Tuning a minibinder against an archaeal HTH bat-type domain-containing protein

The starting design is a 68-residue minibinder that lays its first and fourth helices against its target, an archaeal HTH bat-type domain-containing protein.

Target sequence: MREVRVRYSGAQLMRTDFKELLDICERITLMGTIWRDNEEGFLRQIFEIRMMEGQVIDSINDVHFMQIEDVLSVREEKGRVIHTAVVRNYHELGLIGGVIETAVVVPGSCIGRSEAVVIIRGSPEGCKQMVEGLRLWREPNSISVVDSTPEDMDYFTKDLTDARITAFAAAWKMGYYENPRKSSPTEIASSIGISRVTLTGHLRSIENHLASLMAKRLNL

Starting binder: MKYKSILELLGALSSFPERVESIDDDISDDEVEEILEEAVEYAKKEGNKFYYRLAKFLLRVFREEAAR

The predicted pose of the binder on its target:
Amino acid sequence: MREVRVRYSGAQLMRTDFKELLDICERITLMGTIWRDNEEGFLRQIFEIRMMEGQVIDSINDVHFMQIEDVLSVREEKGRVIHTAVVRNYHELGLIGGVIETAVVVPGSCIGRSEAVVIIRGSPEGCKQMVEGLRLWREPNSISVVDSTPEDMDYFTKDLTDARITAFAAAWKMGYYENPRKSSPTEIASSIGISRVTLTGHLRSIENHLASLMAKRLNL
Amino acid sequence: MKYKSILELLGALSSFPERVESIDDDISDDEVEEILEEAVEYAKKEGNKFYYRLAKFLLRVFREEAAR
Repeated sequence: MREVRVRYSGAQLMRTDFKELLDICERITLMGTIWRDNEEGFLRQIFEIRMMEGQVIDSINDVHFMQIEDVLSVREEKGRVIHTAVVRNYHELGLIGGVIETAVVVPGSCIGRSEAVVIIRGSPEGCKQMVEGLRLWREPNSISVVDSTPEDMDYFTKDLTDARITAFAAAWKMGYYENPRKSSPTEIASSIGISRVTLTGHLRSIENHLASLMAKRLNL
Repeated sequence: MKYKSILELLGALSSFPERVESIDDDISDDEVEEILEEAVEYAKKEGNKFYYRLAKFLLRVFREEAAR
């Protein structure tokens, strides 16, 4: 298992169509990728979006490569509004990240006003393919390589806001809660770049929370 | 090989691996463009907008490099 970090500077980003996004938000952090929509040509992803002061989430829809599909949570942190949202991503970087099957862009990857960090995890060959795809888009500022384990990846994602909600949203959208079930914990964990054990723990936590709410409503 | 990164990423499209595997090291610019145009047309006929948009991106990058 290999991890590669590809960095773009803020100056590079401001010369691309990411300027549209960064005029609206300070930072957008990938929480996971749910689905590749081949018919409409986008990735359905969950992002944590830190808004610029005075900006509203609906303004993201003015960015030509993004569409807000659903807002899962909203919070405030140090005077900034932060949304966790389901997004349709039409950007060329998403096309590259979505076509390679032996590596994924993992949670914690971010695009911000000072830099972008694309965190790639997978086989050496898949990571190489994804890095070369990114070079076709724009030459990165830097590339660093780290060998890692699945547990190391869970470590990197543990500080992400709403990780449990992200896991549940992915499970829901992939048909995990349908009868018959349309996905496995392994498939869902892979899609959002976490271990199956971590996914299962997140789903249990949400399920326990929902059950507790129902018990309270029923006076149990 | 010239245009290696473009052709390798094109090979990631499941509908084109055979075509990409048959490419010689001395392939001409015209042949590369023709393969990319074939990939765009094939993805369009299949109704796979994801692959269509990726093939279009690769064709654009190729044309920019070839015009250099």

All structures and binding outcomes here come from computer prediction, not from measurement.

On the binder's fourth helix, F50 nestles among target residues R36, N38, G41, F42, L43, L95 and G98. Binder R53 and L54 lean on target L95, while binder F57 meets target E92, I96, L136 and W137. Binder K49 and R60 form salt bridges with target E40 and E92, respectively. The first helix runs alongside, touching target V99, I100, E132 and L136.

Each mutant is built from, and compared with, the best design so far, called the template. Mutations are always in the binder.

What do A12->N and K49->R do together? They give a predicted gain. On the first helix, N12 keeps alanine's contact with target V99 and adds a hydrogen bond to target Q129. R49 retains the backbone hydrogen bond to target N38 but drops the E40 salt bridge. The new bond is a plausible source of the gain, though neither mutation is tested alone. This mutant becomes the template.

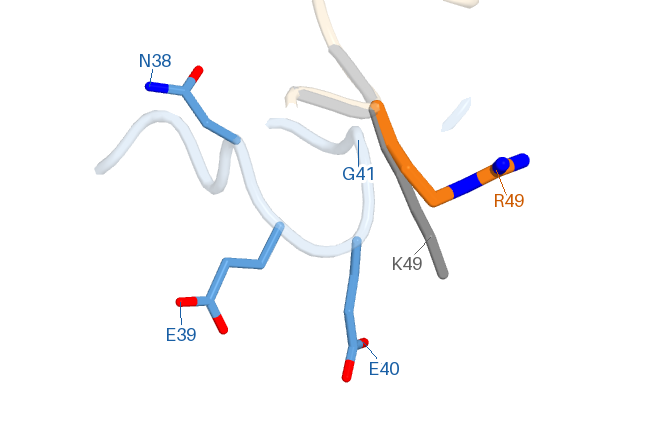
K49->R beside target N38, E39, E40 and G41, with the old side chain gray, the new one orange and target residues blue. Here and below, any dashes link polar atoms that lie close in one sampled model; the text counts only contacts that most of the models share.

How about I6->W, F50->R and R53->I? The predicted loss is large, and the binder can no longer be placed reliably. In the template, I6 touches target L136, F50 fills a largely nonpolar pocket, and R53 hydrogen bonds to the backbone of target G41 and Y90. Burying a charge in that pocket is probably costly, but any of the mutations could contribute.

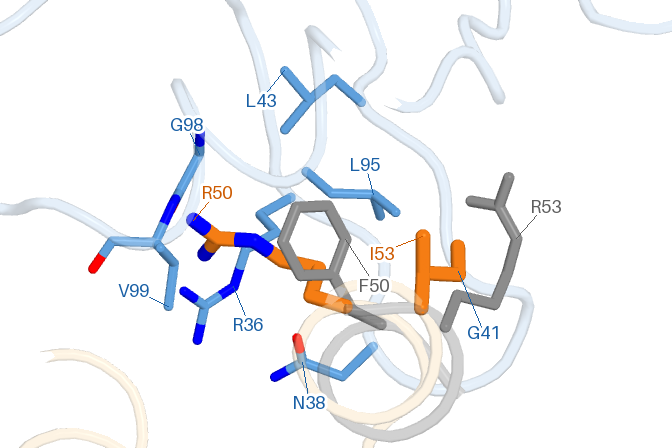
F50->R and R53->I, laid onto the template's pose, near target R36, N38, G41, L43 and L95.

What happens with Y51->F and L54->E on the fourth helix? A large predicted loss follows, with no dependable binding position. Phenylalanine lacks the hydroxyl of Y51, which hydrogen bonds to target R36. Glutamate puts a charge where L54 rests against target L95 and V99, greasy side chains that would offer little in exchange for the water it must shed.

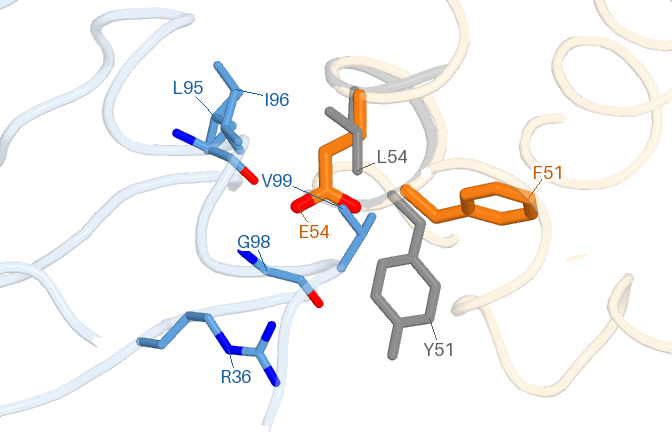
L54->E and Y51->F with target R36, L95, I96, G98 and V99.

Where do E8->N, R49->K and E65->M lead? To a large predicted gain, and a new template. Restoring lysine brings back the salt bridge to target E40. N8, on the first helix, only grazes target Q129 and E132, and position 65 on the fourth has no lasting target contact before or after. Binder S5 loses its hydrogen bond to E132. The salt bridge may help, as may removing a negative charge near E132, but the effects cannot be separated.

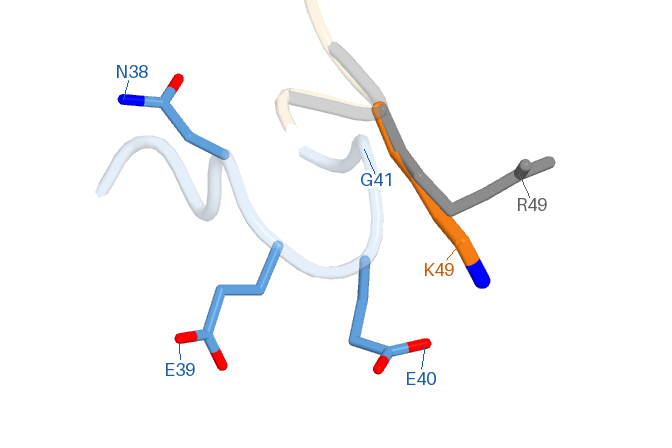
R49->K next to target N38, E39, E40 and G41.

How does a mutant with L13->V, F50->E and R53->N fare? It suffers a large predicted loss, and its placement is uncertain. Loop residue L13 only brushes target V99, so suspicion falls on the others. Glutamate swaps the pocket-filling ring for a charge, and asparagine is probably too short for arginine's bonds to the target backbone.

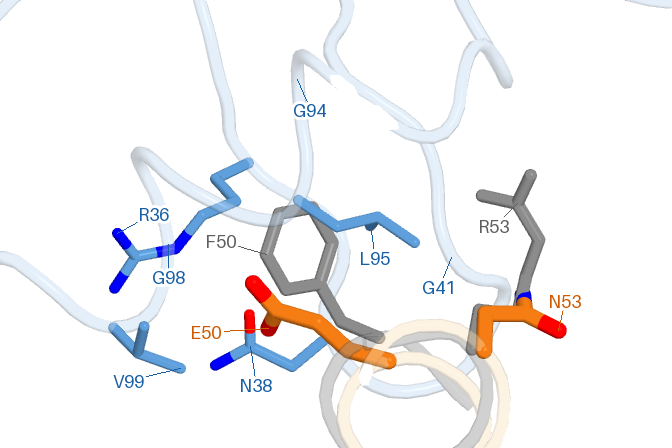
F50->E and R53->N among target R36, N38, G41, L95 and G98.

And S5->R, N12->F and N48->H? These bring a large predicted loss, without a trustworthy arrangement to inspect. In the template, S5 touches target L136, loop residue N48 touches target N38, and N12 hydrogen bonds to target Q129. Phenylalanine cannot make that bond, and all the replacements are bulkier, so crowding is also possible.

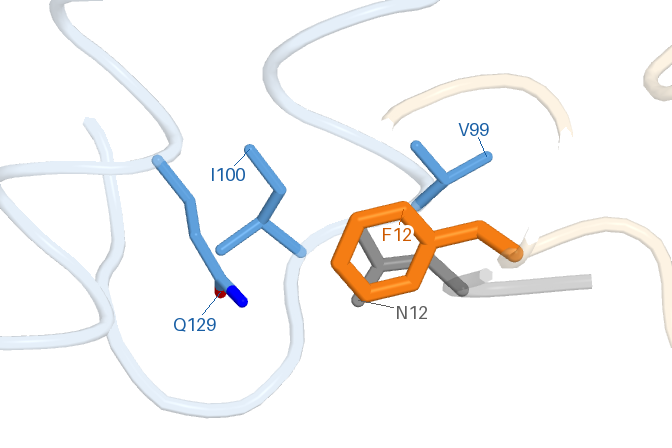
N12->F beside target V99, I100 and Q129.

What does L9->F do alone? It produces a predicted loss. On the first helix, leucine touches target I100, and the ring also reaches target I96, V99 and G133. Binder Y51 picks up contact with V99, but N12 loses its hydrogen bond to target Q129. The larger side chain may nudge the helix out of position: more contact need not mean a better fit.

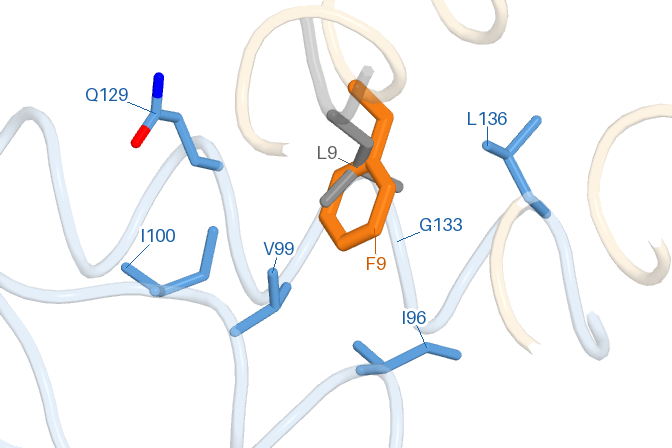
L9->F surrounded by target I96, V99, I100, Q129, G133 and L136.

What comes of L13->F, R53->A and F57->H? The result is a large predicted loss. F13 and Y51 now lie against target V99, but A53 gives up the bonds to target G41 and Y90. H57 stays beside target E92 while losing I96, L136 and W137, suggesting that a smaller, more polar ring covers this hydrophobic patch poorly.

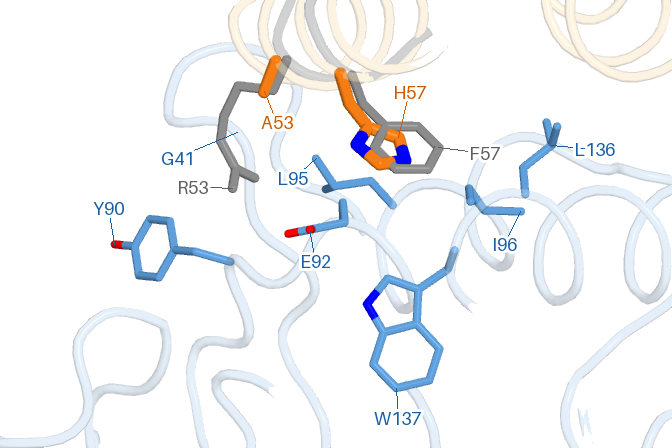
F57->H and R53->A with target G41, Y90, E92, I96, L136 and W137.

What is the effect of P17->A? It is a predicted gain, and the mutation joins the template. Neither residue has a steady contact with the target, so the contacts do not explain it. Position 17 lies in the second helix, where alanine, with the backbone NH that proline lacks, may support the binder's own fold.

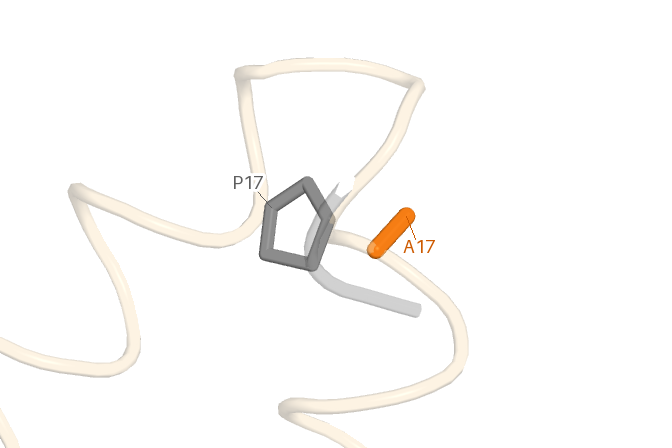
P17->A, with no target residue close enough to draw.

How do L36->I and N48->D compare with the template? Predicted binding is about level. Binder position 36, on the third helix, stays off the interface, and D48 lies against target N38 much as the similarly shaped asparagine does. A new backbone hydrogen bond between binder N8 and target Q129 brings no evident net benefit, and the template stands.

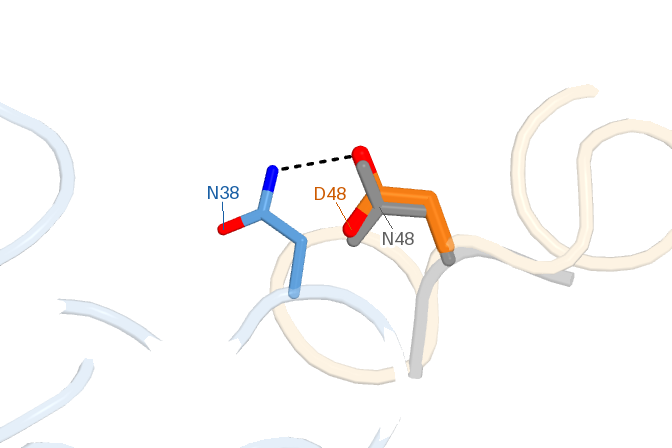
N48->D beside target N38.

What about L13->M with R53->S? The prediction hardly moves, and the template is kept. M13 loses a faint touch on target V99. S53 still contacts target L95 but gives up the hydrogen bonds to G41 and Y90. Elsewhere, binder L9 gains target G133 and binder L54 slips off L95. Arginine's bonds look dispensable here, hinting that the earlier losses involving position 53 owe more to the accompanying mutations.

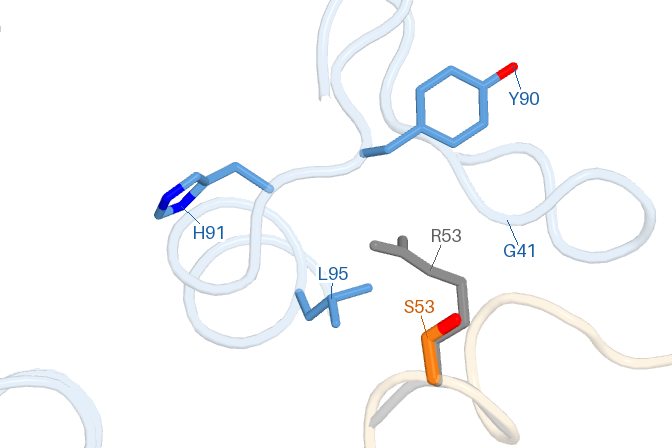
R53->S near target G41, Y90, H91 and L95.

What follows from F50->Y and F57->I? A large predicted loss. Tyrosine adds hydrogen bonds to the backbone of target G94 and L95 but loses contact with L43 and V99. Isoleucine, like histidine before it, keeps target E92 and lets go of I96, L136 and W137. Binder L9 and L54 pick up I96, though L54 leaves L95. The new contacts apparently cannot replace the lost hydrophobic ones.

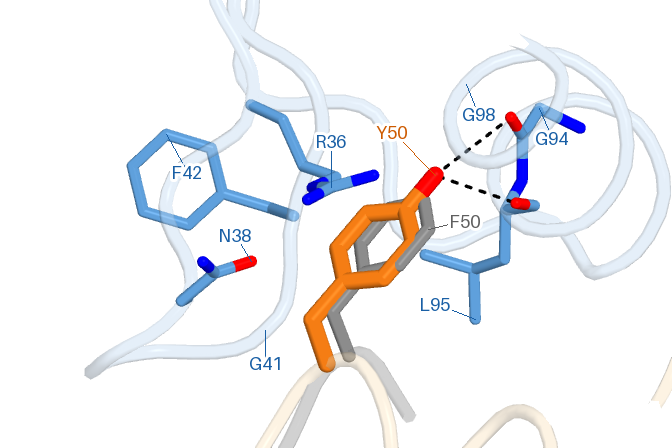
F50->Y among target R36, N38, F42, G94, L95 and G98.

How does L9->K play out? It causes a large predicted loss. Lysine leaves target I100 to form a salt bridge with E132 and a hydrogen bond to the backbone of Q129. As with phenylalanine here, binder Y51 gains target V99 while N12 loses its bond to Q129. Both results suggest that leucine's size and nonpolar character help seat the first helix.

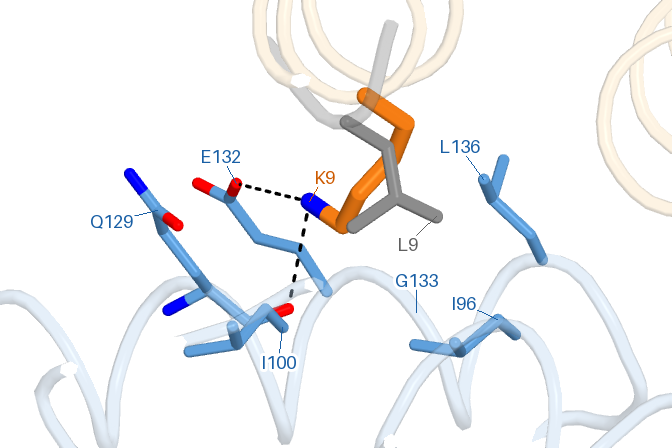
L9->K with target I96, I100, Q129, E132, G133 and L136.

What do N12->Q, N48->I and K49->R add up to? Essentially no predicted change, so none is carried forward. Q12 preserves the hydrogen bond to target Q129 and also touches I100, I48 stays against target N38, and binder L13 settles onto target V99. However, R49 again lacks the salt bridge to target E40, binder F50 loses target F42 and L43, and binder L54 loses target L95. These shifts may cancel out.

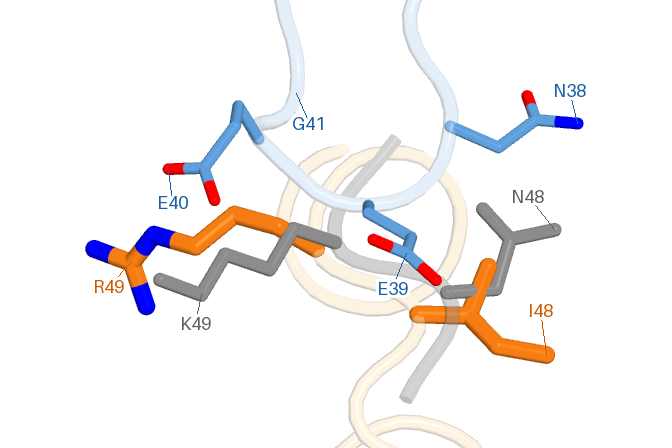
K49->R and N48->I beside target N38, E39, E40 and G41.

What if L54->I is paired with F57->T? The mutant shows a large predicted loss and cannot be positioned with confidence. Threonine is probably too small to span target I96, L136 and W137, and isoleucine reshapes the surface facing target L95 and V99. Both also branch close to the backbone, which helices tend to disfavor.

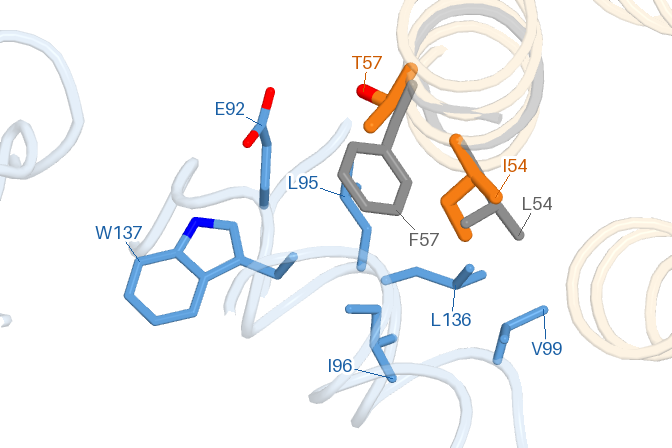
F57->T and L54->I, laid onto the template's pose, with target E92, L95, I96, V99, L136 and W137.

How do S5->K, N48->R and K49->N turn out? They amount to a large predicted loss. K5 touches target E132 and L136 but brings its positive charge near target R135. R48 only skims target N38, and N49 trades the salt bridge with target E40 for a hydrogen bond to the backbone of E39. Repulsion and the missing charge pair could both matter.

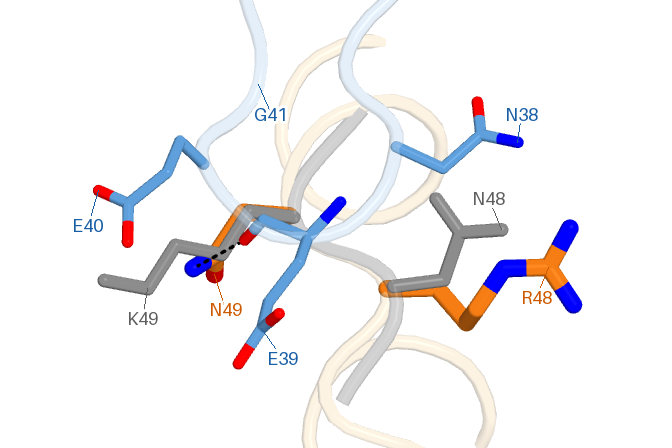
K49->N and N48->R next to target N38, E39, E40 and G41.

And the combination of S5->F, N48->S and F50->Y? The predicted loss is large. Position 5 shifts from target L136 to E132, and binder F57 loses L136 too. S48 and K49 gain hydrogen bonds to the backbone of target N38 and E39, respectively. Y50 bonds to the backbone of target G94, L95 and G98 but leaves F42 and L43. Again, extra hydrogen bonds seem a poor trade for nonpolar contact, although tyrosine is never tested alone.

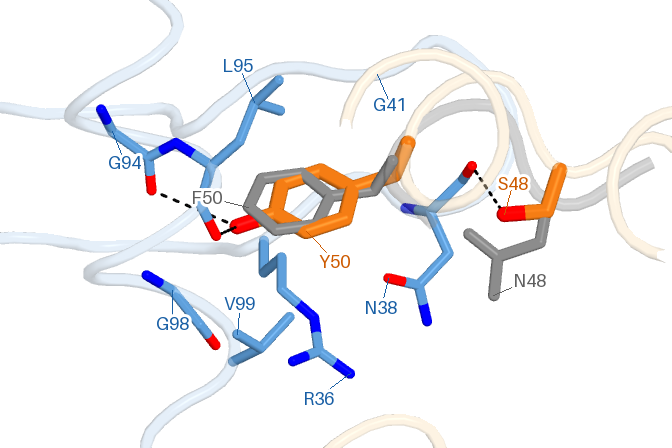
F50->Y and N48->S with target R36, N38, G94, L95, G98 and V99.

What results from L54->F, F57->D and L58->F? A large predicted loss, with no reliable picture of the complex. Aspartate would put a negative charge beside target E92 and the hydrophobic patch that F57 covers. The new rings may also crowd the fourth helix, where L54 meets target L95 and V99 and L58 lightly brushes target L136.

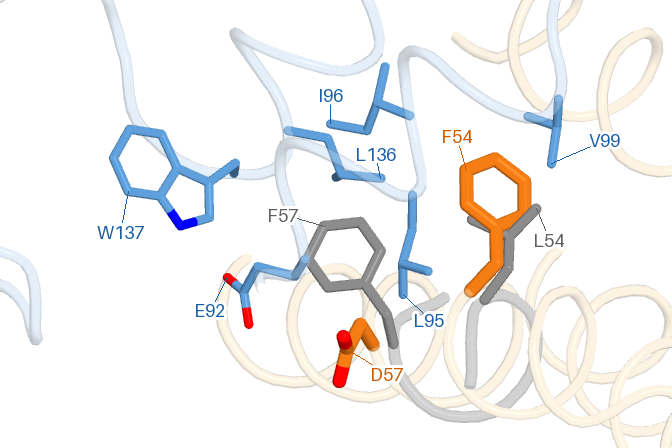
F57->D and L54->F near target E92, L95, I96, V99, L136 and W137.

The best design overall is the template reached with P17->A. It carries E8->N, A12->N, P17->A and E65->M, with lysine restored at position 49. Its interface is confidently modelled, and it shows a large predicted gain over the start.

Final binder: MKYKSILNLLGNLSSFAERVESIDDDISDDEVEEILEEAVEYAKKEGNKFYYRLAKFLLRVFREMAAR

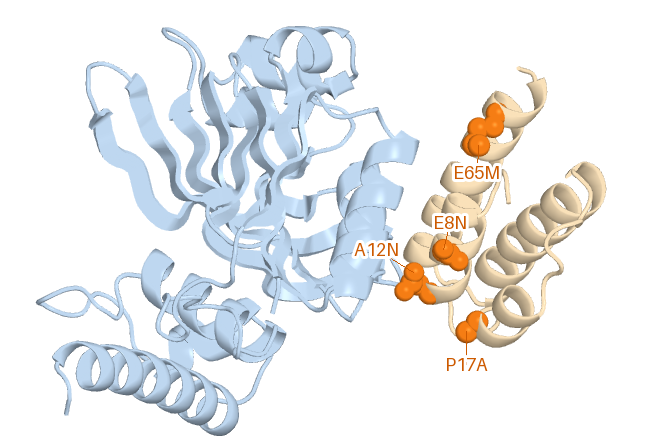
The final complex, with the target pale blue, the binder pale orange and side chains that differ from the start as orange spheres.

Against this target, the predictions favor a binder with a closely fitted hydrophobic center: phenylalanine at 50 for the pocket around target F42, L43 and L95, leucine at 54 for target L95 and V99, and phenylalanine at 57 for target I96, L136 and W137. Every mutant altering these shows a large predicted loss, though always with several mutations present. Leucine at 9, against target I100, has direct support from single mutations.

Around that center, the predictions favor an amide at binder position 12 to bond with target Q129, lysine at 49 to pair with target E40, and probably a small residue at 5. Away from the interface, alanine is preferred to proline at 17. Positions 48 and 53 tolerate some substitutions, while the salt bridge from binder R60 goes untested. The changes to avoid appear to be charges on the hydrophobic face, extra bulk at 9, smaller side chains at 57, and hydrogen bonds bought at the cost of nonpolar fit.